Client: What surface does this antibody Fv cover on its target, a bacterial lipoprotein with a SmpA/OmlA domain?

Target: MKRLLMALPLVFIVGCSGFATKTEGTKIKKESVLQIEPGTTTRQMIIDEFGEPSSVKTENGTEKMTYIFKEKKTPSYLGGLVENETRSKEETKTLEVTISDDVVRTFRFKSAEE

Starting Fv: VH: QVQLQESGPGLVKPSETLSLTCTVSGFPSKVKIIHWVRQAPGKGLEWLGVITDSGDTNYNTPFTSRLTISVDTSKNQFSLKLSSVTAADTAVYYCARQYFSYLDHWGQGTLVTVSS VL: EIVLTQSPDFQSVTPKEKVTITCRASQSVGRSLHWYQQKPDQSPKLLIKHASKLESGIPSRFSGSGSGTDFTLTINSLEAEDAATYYCQQSDDSRLTFGQGTKLEIK

Co-folded model of the target and the binder:
Amino acid sequence: MKRLLMALPLVFIVGCSGFATKTEGTKIKKESVLQIEPGTTTRQMIIDEFGEPSSVKTENGTEKMTYIFKEKKTPSYLGGLVENETRSKEETKTLEVTISDDVVRTFRFKSAEE
Amino acid sequence: QVQLQESGPGLVKPSETLSLTCTVSGFPSKVKIIHWVRQAPGKGLEWLGVITDSGDTNYNTPFTSRLTISVDTSKNQFSLKLSSVTAADTAVYYCARQYFSYLDHWGQGTLVTVSS
Amino acid sequence: EIVLTQSPDFQSVTPKEKVTITCRASQSVGRSLHWYQQKPDQSPKLLIKHASKLESGIPSRFSGSGSGTDFTLTINSLEAEDAATYYCQQSDDSRLTFGQGTKLEIK
Repeated sequence: MKRLLMALPLVFIVGCSGFATKTEGTKIKKESVLQIEPGTTTRQMIIDEFGEPSSVKTENGTEKMTYIFKEKKTPSYLGGLVENETRSKEETKTLEVTISDDVVRTFRFKSAEE
Repeated sequence: QVQLQESGPGLVKPSETLSLTCTVSGFPSKVKIIHWVRQAPGKGLEWLGVITDSGDTNYNTPFTSRLTISVDTSKNQFSLKLSSVTAADTAVYYCARQYFSYLDHWGQGTLVTVSS
Repeated sequence: EIVLTQSPDFQSVTPKEKVTITCRASQSVGRSLHWYQQKPDQSPKLLIKHASKLESGIPSRFSGSGSGTDFTLTINSLEAEDAATYYCQQSDDSRLTFGQGTKLEIK
């Protein structure tokens, strides 16, 4: 005796519609960081590309410019009406540039996710 | 003195592969980022793709099935291959250097005509 | 894909006049918008980088402004040599896009 399962329920599965994105600071593009050349890239080239630094520290004629960019993505549903904060992710990108005599001497780039 | 020069055949038959080379010199940095851009006669600029000298690529979506961009770092040559061409692929083809976020040097361009 | 829409498509202007060309992005590109000039039968030439920074060797009559989605190229005293097609280009996405171009003719 065969039993045919009645109709499959028509379920509109509302998955994640996307992300509610919140950013802080100016975007730091990795391909731009890779083009920084110690001894050649000037302070002004850094300002032109990355904007005003988040902070500047000067010690003994050496200037350290720090750029911080944070991006928080929170899963959203129902066209953005509902957000799942417990599944949110925050990425922090940090670029530190050491300047002496108006040229870059060293730089450090770090990307971290929480 | 960044210099870029496109070279390749000016005439390609329909359904065949268009093949171009961009020869570069004078880059002050070890990192080279080269874009291919084309312009159909009387039309605007159309971005095709990008490659680094490490071989990393990104292609414009309509071209992902037909386009291959490659590099020979020993010769400072960047190559473009576009398969299965039609008359719609007739254009001037440019290579251009990306410096930071912008294309600061362009080759002179080479016209490729797709015709039977 | 980030779409750039320029306005106008075409403009005919007398010398010495001020010209304004706009570029609108379909989403924010911050300041990652650049302007190019292309004269007939020539390669594009960079004019303005990062929305407002004049490229070295470009005359000061050219200027750019804007951020986010709305950008403007201004030519403040048009000269005959400025007859060209002008393109905006975004670099916020690694997949670059260009505006459709604005053709500028001199009367």

Consultant: It covers two short helices and the neighbouring loops, a patch rich in charged and polar side chains. The structures are predictions, and every change in binding is a model's assessment of them, not a measurement. Numbering runs sequentially along each chain. I mark binder residues VH or VL; unmarked ones belong to the target.

Client: What does VH Ser29Tyr do in CDR-H1?

Consultant: It is predicted to be harmful. The serine hydrogen-bonds to Glu37, whereas the mutant cannot be placed reliably, so losing that bond is only a possible cause. The starting design remains the parent, the best so far, on which each mutant is built.

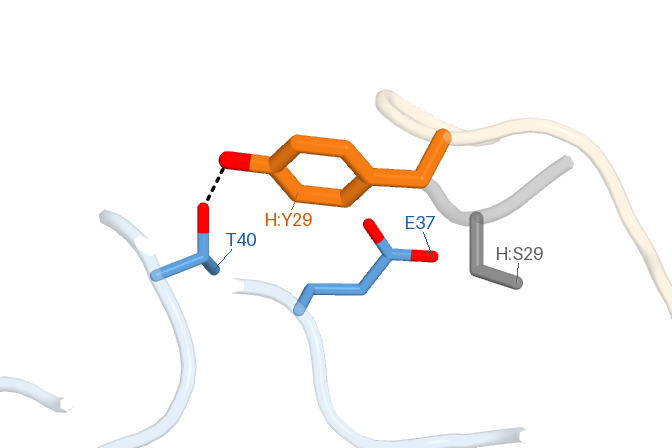
VH Ser29Tyr beside Glu37 and Thr40, with the old side chain gray, the new one orange and target residues blue. Throughout, dashed lines are the polar contacts of just the one model drawn; the description keeps to bonds found in a majority of the models.

Client: And VH Val31Lys, in the same loop?

Consultant: A large predicted loss, so the parent stays. The valine just grazes Leu34, and with lysine the binding geometry is too uncertain to offer an explanation.

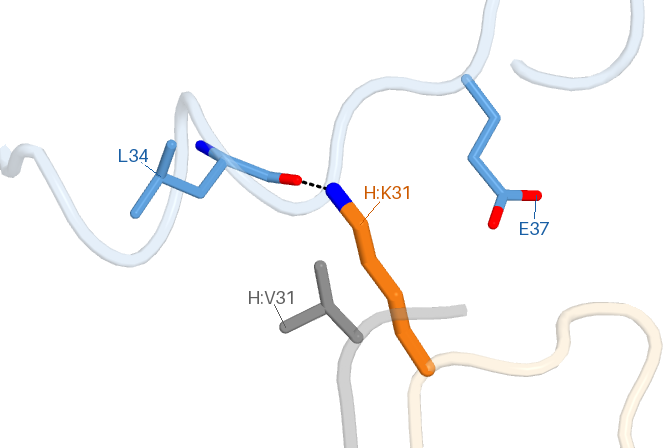
VH Val31Lys with Leu34 and Glu37.

Client: What about VH Tyr99Phe in CDR-H3?

Consultant: This mutant is predicted to bind more tightly and becomes the parent. Tyrosine only brushes Gln35 and Met45, while phenylalanine rests against Met45. Dropping the hydroxyl probably suits that nonpolar neighbour.

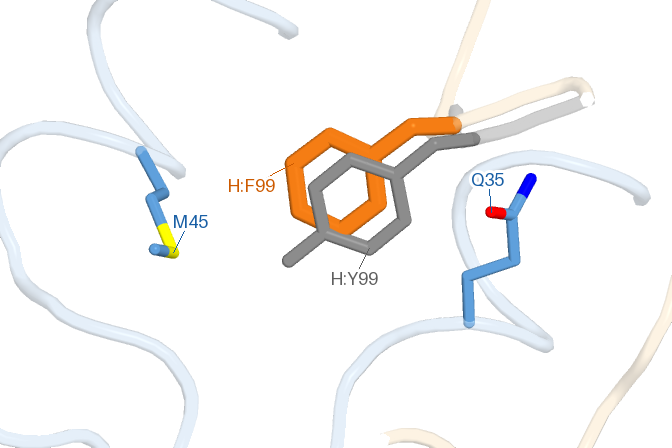
VH Tyr99Phe with Gln35 and Met45.

Client: How does VL Ser94Asn fare in CDR-L3?

Consultant: The predicted effect is roughly neutral, and it is not kept. Serine has no stable partner, and asparagine hardly reaches Glu31. Elsewhere, the salt bridge from VL Lys53 to Asp48 disappears.

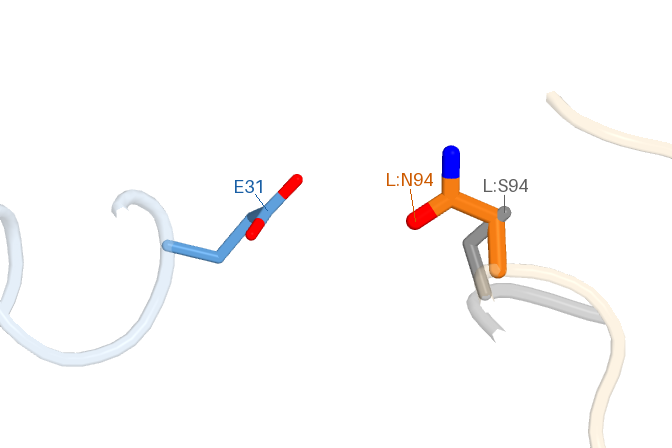
VL Ser94Asn near Glu31, with the old binder overlaid on the new pose.

Client: Suppose we combine VH Ser29Tyr/Val31Lys/Gln98Leu with VL Ser94Asn?

Consultant: That brings a predicted gain, and all four substitutions carry forward. VH Tyr29 lies against Glu37 and Thr40, while VH Lys31 leans on Leu34 and bonds to Glu37 through its own backbone. Both positions make only glancing contact in the parent. VL Asn94 now hydrogen-bonds to Glu31, and VH Phe100 picks up Ile36.

In CDR-H3, VH Leu98 gives up the glutamine's bond to Glu31 and merely skims Gln35, perhaps freeing Glu31 for the asparagine. No single substitution can take the credit, but two with predicted losses on their own are accommodated here, so context matters.

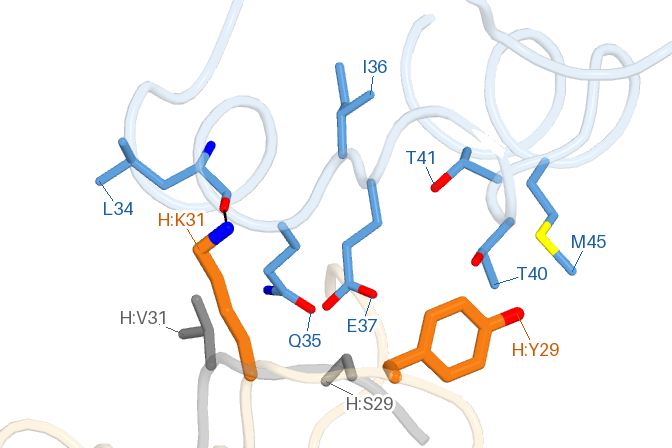
VH Ser29Tyr/Val31Lys with target residues including Leu34, Glu37 and Thr40.

Client: What happens with VH Phe100Ser in CDR-H3?

Consultant: It is predicted to bind far more weakly. The phenylalanine sits among Ser32, Gln35, Ile36 and Glu49, with its backbone bonded to Gln35. The mutant has no dependable placement, but serine is presumably too small to fill that space between the helices.

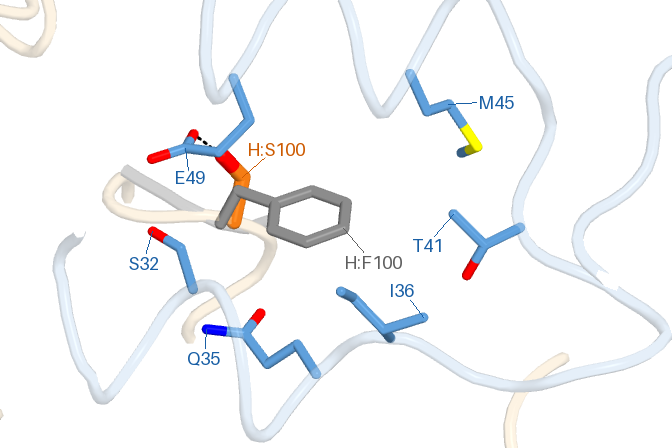
VH Phe100Ser amid Ser32, Gln35, Ile36 and Glu49.

Client: And VH Lys31Asn?

Consultant: It is predicted to be harmless but no advance, so lysine stays. Asparagine trades packing against Leu34 for a hydrogen bond to that residue's backbone, and the main-chain bond to Glu37 survives. The positive charge therefore seems dispensable.

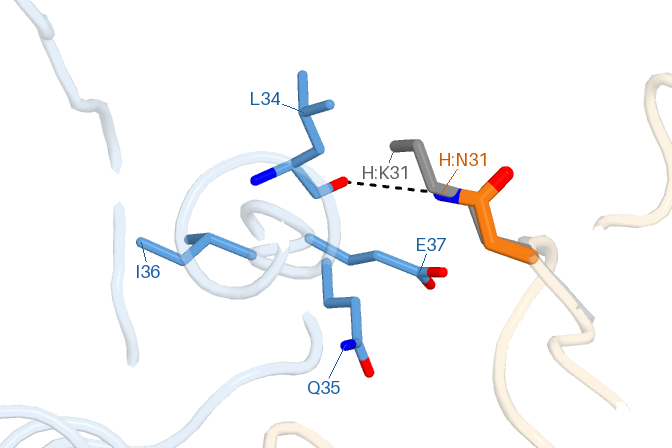
VH Lys31Asn near Leu34 and Glu37.

Client: What of VL Ser91Leu in CDR-L3?

Consultant: The predicted effect is positive, making this the parent. Leucine loses the serine's backbone bond to Lys29 and only brushes Lys29 and Glu31, so the benefit is probably indirect. VL Ser32 gains a hydrogen bond to Lys29, and the backbones of VL Asp93 and VL Asn94 engage Glu31. These apparently outweigh two further losses: the VH Phe100 contact with Ile36 and the VL Asp92 backbone bond to Lys27.

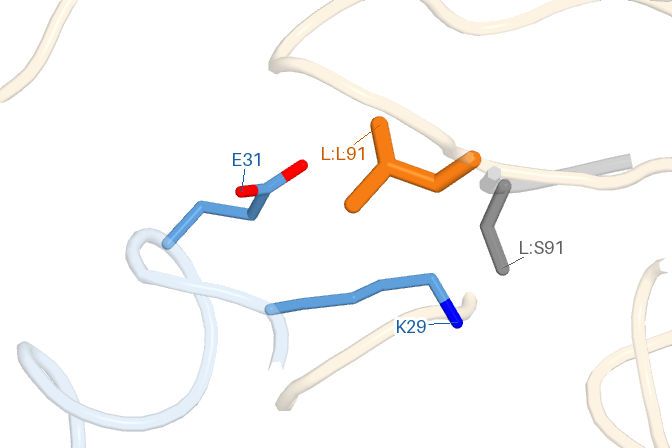
VL Ser91Leu with Lys29 and Glu31.

Client: How about VL Gly30Trp in CDR-L1?

Consultant: It is predicted to be helpful and joins the parent. Glycine makes no lasting contact, whereas tryptophan spreads over Thr23, Thr26, Lys27 and Phe69 and hydrogen-bonds to the Gly25 backbone. Its broad ring plausibly suits this patch of threonine methyl groups, lysine carbons and an aromatic side chain.

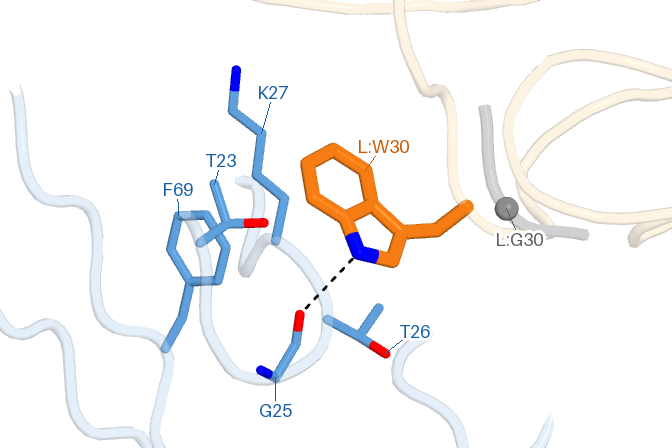
VL Gly30Trp with Thr23, Gly25, Thr26, Lys27 and Phe69.

Client: What comes of VH Lys31Ile/Leu98Gln with VL Trp30Gly/Leu91Ser?

Consultant: The mutant is predicted to bind much worse. The tryptophan's contacts vanish, VH Ile31 lacks the backbone bond to Glu37, and VH Gln98 only skims Gln35, as leucine does. VL Ser91 recovers its backbone bond to Lys29, but the Fv shifts and loses other links, including the salt bridge to Asp48. Removing the tryptophan probably contributes, though its share is not isolated.

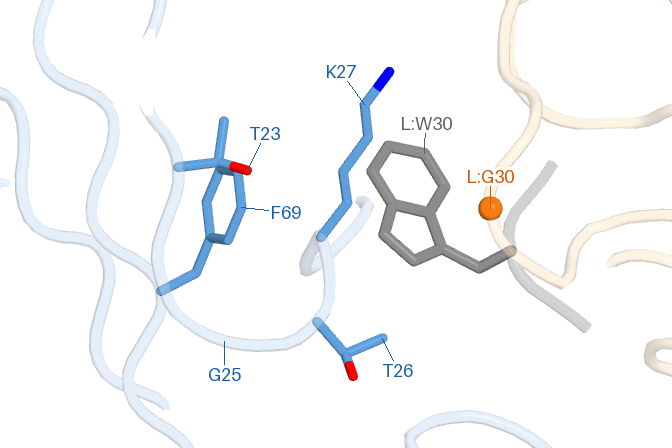
VL Trp30Gly with Thr23, Gly25, Thr26, Lys27 and Phe69.

Client: And VH Tyr29Arg/Lys31Leu with VL Trp30His/Asp92Lys?

Consultant: The predicted effect is strongly negative. VH Arg29 adds a salt bridge to Glu37 and hydrogen bonds to Gln35, and VH Leu31 lies against Gln35. However, VL His30 retains only Lys27 from the tryptophan's patch, VL Lys92 forfeits the aspartate's salt bridge to Lys27, and VH Ser101 lets go of Glu49. Those losses seem to outweigh the new charge pair.

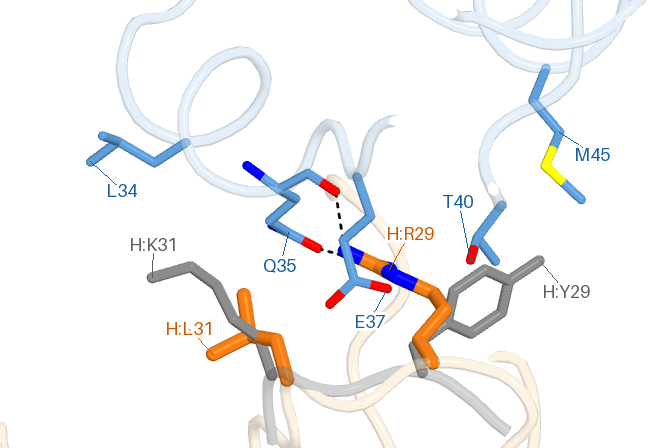
VH Tyr29Arg/Lys31Leu near Leu34, Gln35, Glu37 and Thr40.

Client: What about VH Asp56Ser with VL Trp30Asp/Arg31Lys/Asn94Ser?

Consultant: It is predicted to bind more weakly. VH position 56, in CDR-H2, has no stable contact either way. VL Asp30 reaches Thr26 and the Lys27 backbone but leaves Thr23 and Phe69 uncovered. VL Lys31 loses the arginine's faint touch on Gly51, and VL Ser94 keeps the backbone bond to Glu31 without the packing. Reduced coverage is a plausible cause.

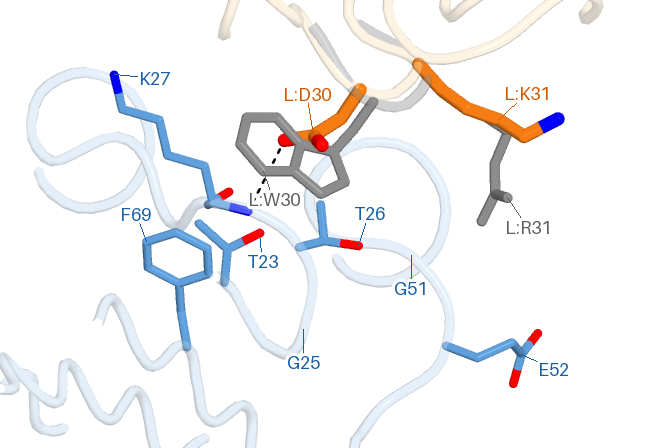
VL Trp30Asp/Arg31Lys near Thr23, Thr26, Lys27, Gly51 and Phe69.

Client: How does VH Phe100Leu compare with the parent?

Consultant: It shows a large predicted loss. Leucine preserves the backbone bond to Gln35 and the contact with Glu49, but no longer presses against Ser32 or Gln35. Taken with the serine mutant, this suggests that the site needs a broad, flat ring and that hydrophobicity alone is insufficient.

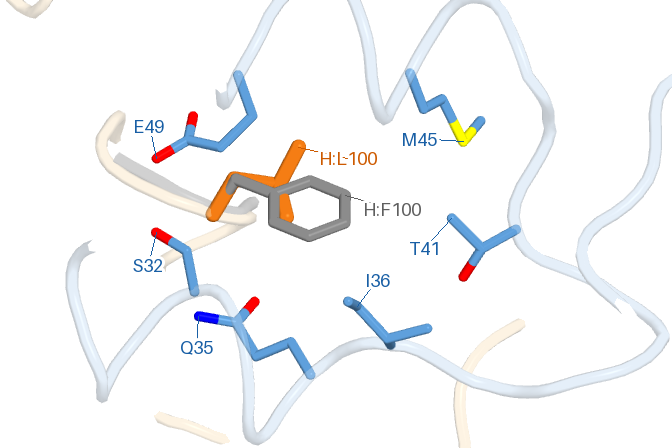
VH Phe100Leu amid Ser32, Gln35 and Glu49.

Client: And VH Ile33Ser with VL Trp30Gln/Ser32Trp/Asn94Lys?

Consultant: Together they are predicted to be very harmful. VH Ser33 loses the isoleucine's packing against Gln35, VL Gln30 only grazes Thr26 and Lys27, and VH Lys31 loses its hold on Leu34 and Glu37. VL Lys94 retains just the backbone bond to Glu31. VL Trp32 replaces a hydrogen bond to Lys29 with packing against Lys27 and Lys29 and bonds to Glu49, apparently too little compensation.

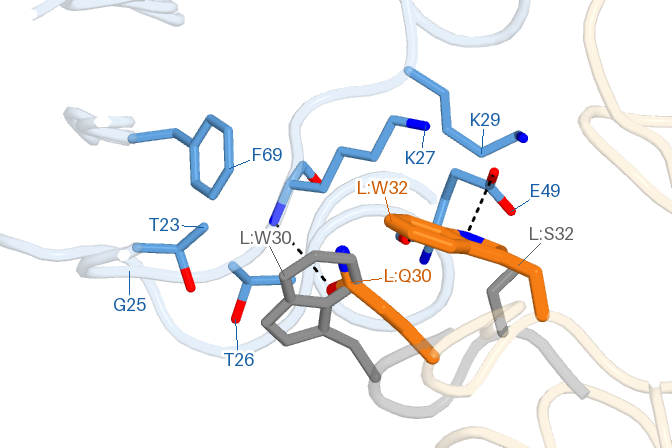
VL Trp30Gln/Ser32Trp near Thr26, Lys27, Lys29 and Glu49.

Client: What does VL Leu91Phe do?

Consultant: Predicted binding is about unchanged, so leucine stays. Phenylalanine turns light contacts into packing against Glu31 and a backbone bond to Lys29. VL Asp92 settles against Lys27 and Lys29 but also nears the like-charged Glu31, which loses its bond to VL Asp93. These effects may cancel.

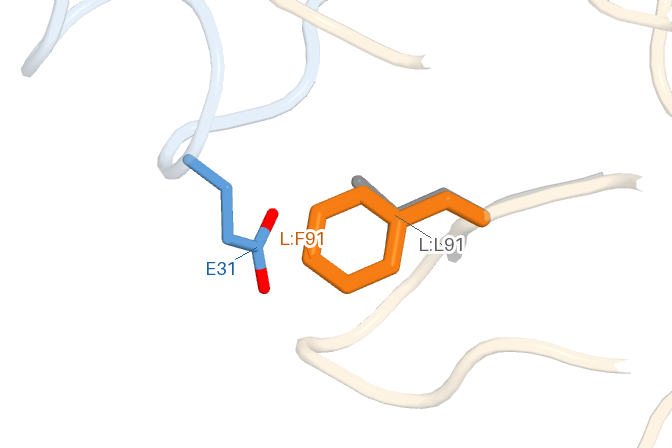
VL Leu91Phe beside Glu31.

Client: Which design is best overall?

Consultant: The one carrying VH Ser29Tyr/Val31Lys/Gln98Leu/Tyr99Phe and VL Gly30Trp/Ser91Leu/Ser94Asn. It is predicted to bind far better than the start, with a confidently modelled interface.

Its sequence: VH: QVQLQESGPGLVKPSETLSLTCTVSGFPYKKKIIHWVRQAPGKGLEWLGVITDSGDTNYNTPFTSRLTISVDTSKNQFSLKLSSVTAADTAVYYCARLFFSYLDHWGQGTLVTVSS VL: EIVLTQSPDFQSVTPKEKVTITCRASQSVWRSLHWYQQKPDQSPKLLIKHASKLESGIPSRFSGSGSGTDFTLTINSLEAEDAATYYCQQLDDNRLTFGQGTKLEIK

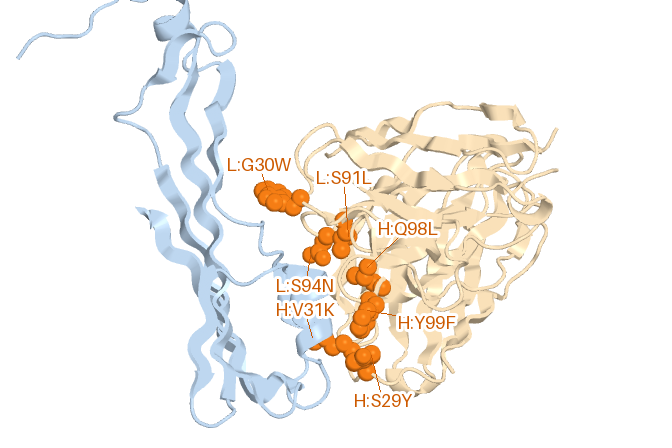
The whole final complex, with the target pale blue, the binder pale orange and side chains that differ from the start as orange spheres.

Client: So what does this target want from a binder?

Consultant: The predictions favor aromatic packing: phenylalanine at VH 100 between the helices, phenylalanine at VH 99 against Met45, and tryptophan at VL 30 over the patch around Thr26 and Phe69. VH Ile33 covers Gln35, while VH Tyr29 and VH Lys31 hold the Glu37 region, though these two are favored only as part of a combination. VH 31 also accepts asparagine, and VL 91 takes leucine or phenylalanine.

Around these, the favored design gives the target's charges polar partners: VL Asp92 for Lys27, VL Ser32 for Lys29, VL Lys53 for Asp48, VH Ser101 for Glu49 and the CDR-L3 backbone for Glu31.

Avoid shrinking VH Phe100. Replacing VL Trp30, trimming VH Ile33 or reversing the charge of VL Asp92 also looks unfavorable, although that evidence comes from mutants with several substitutions.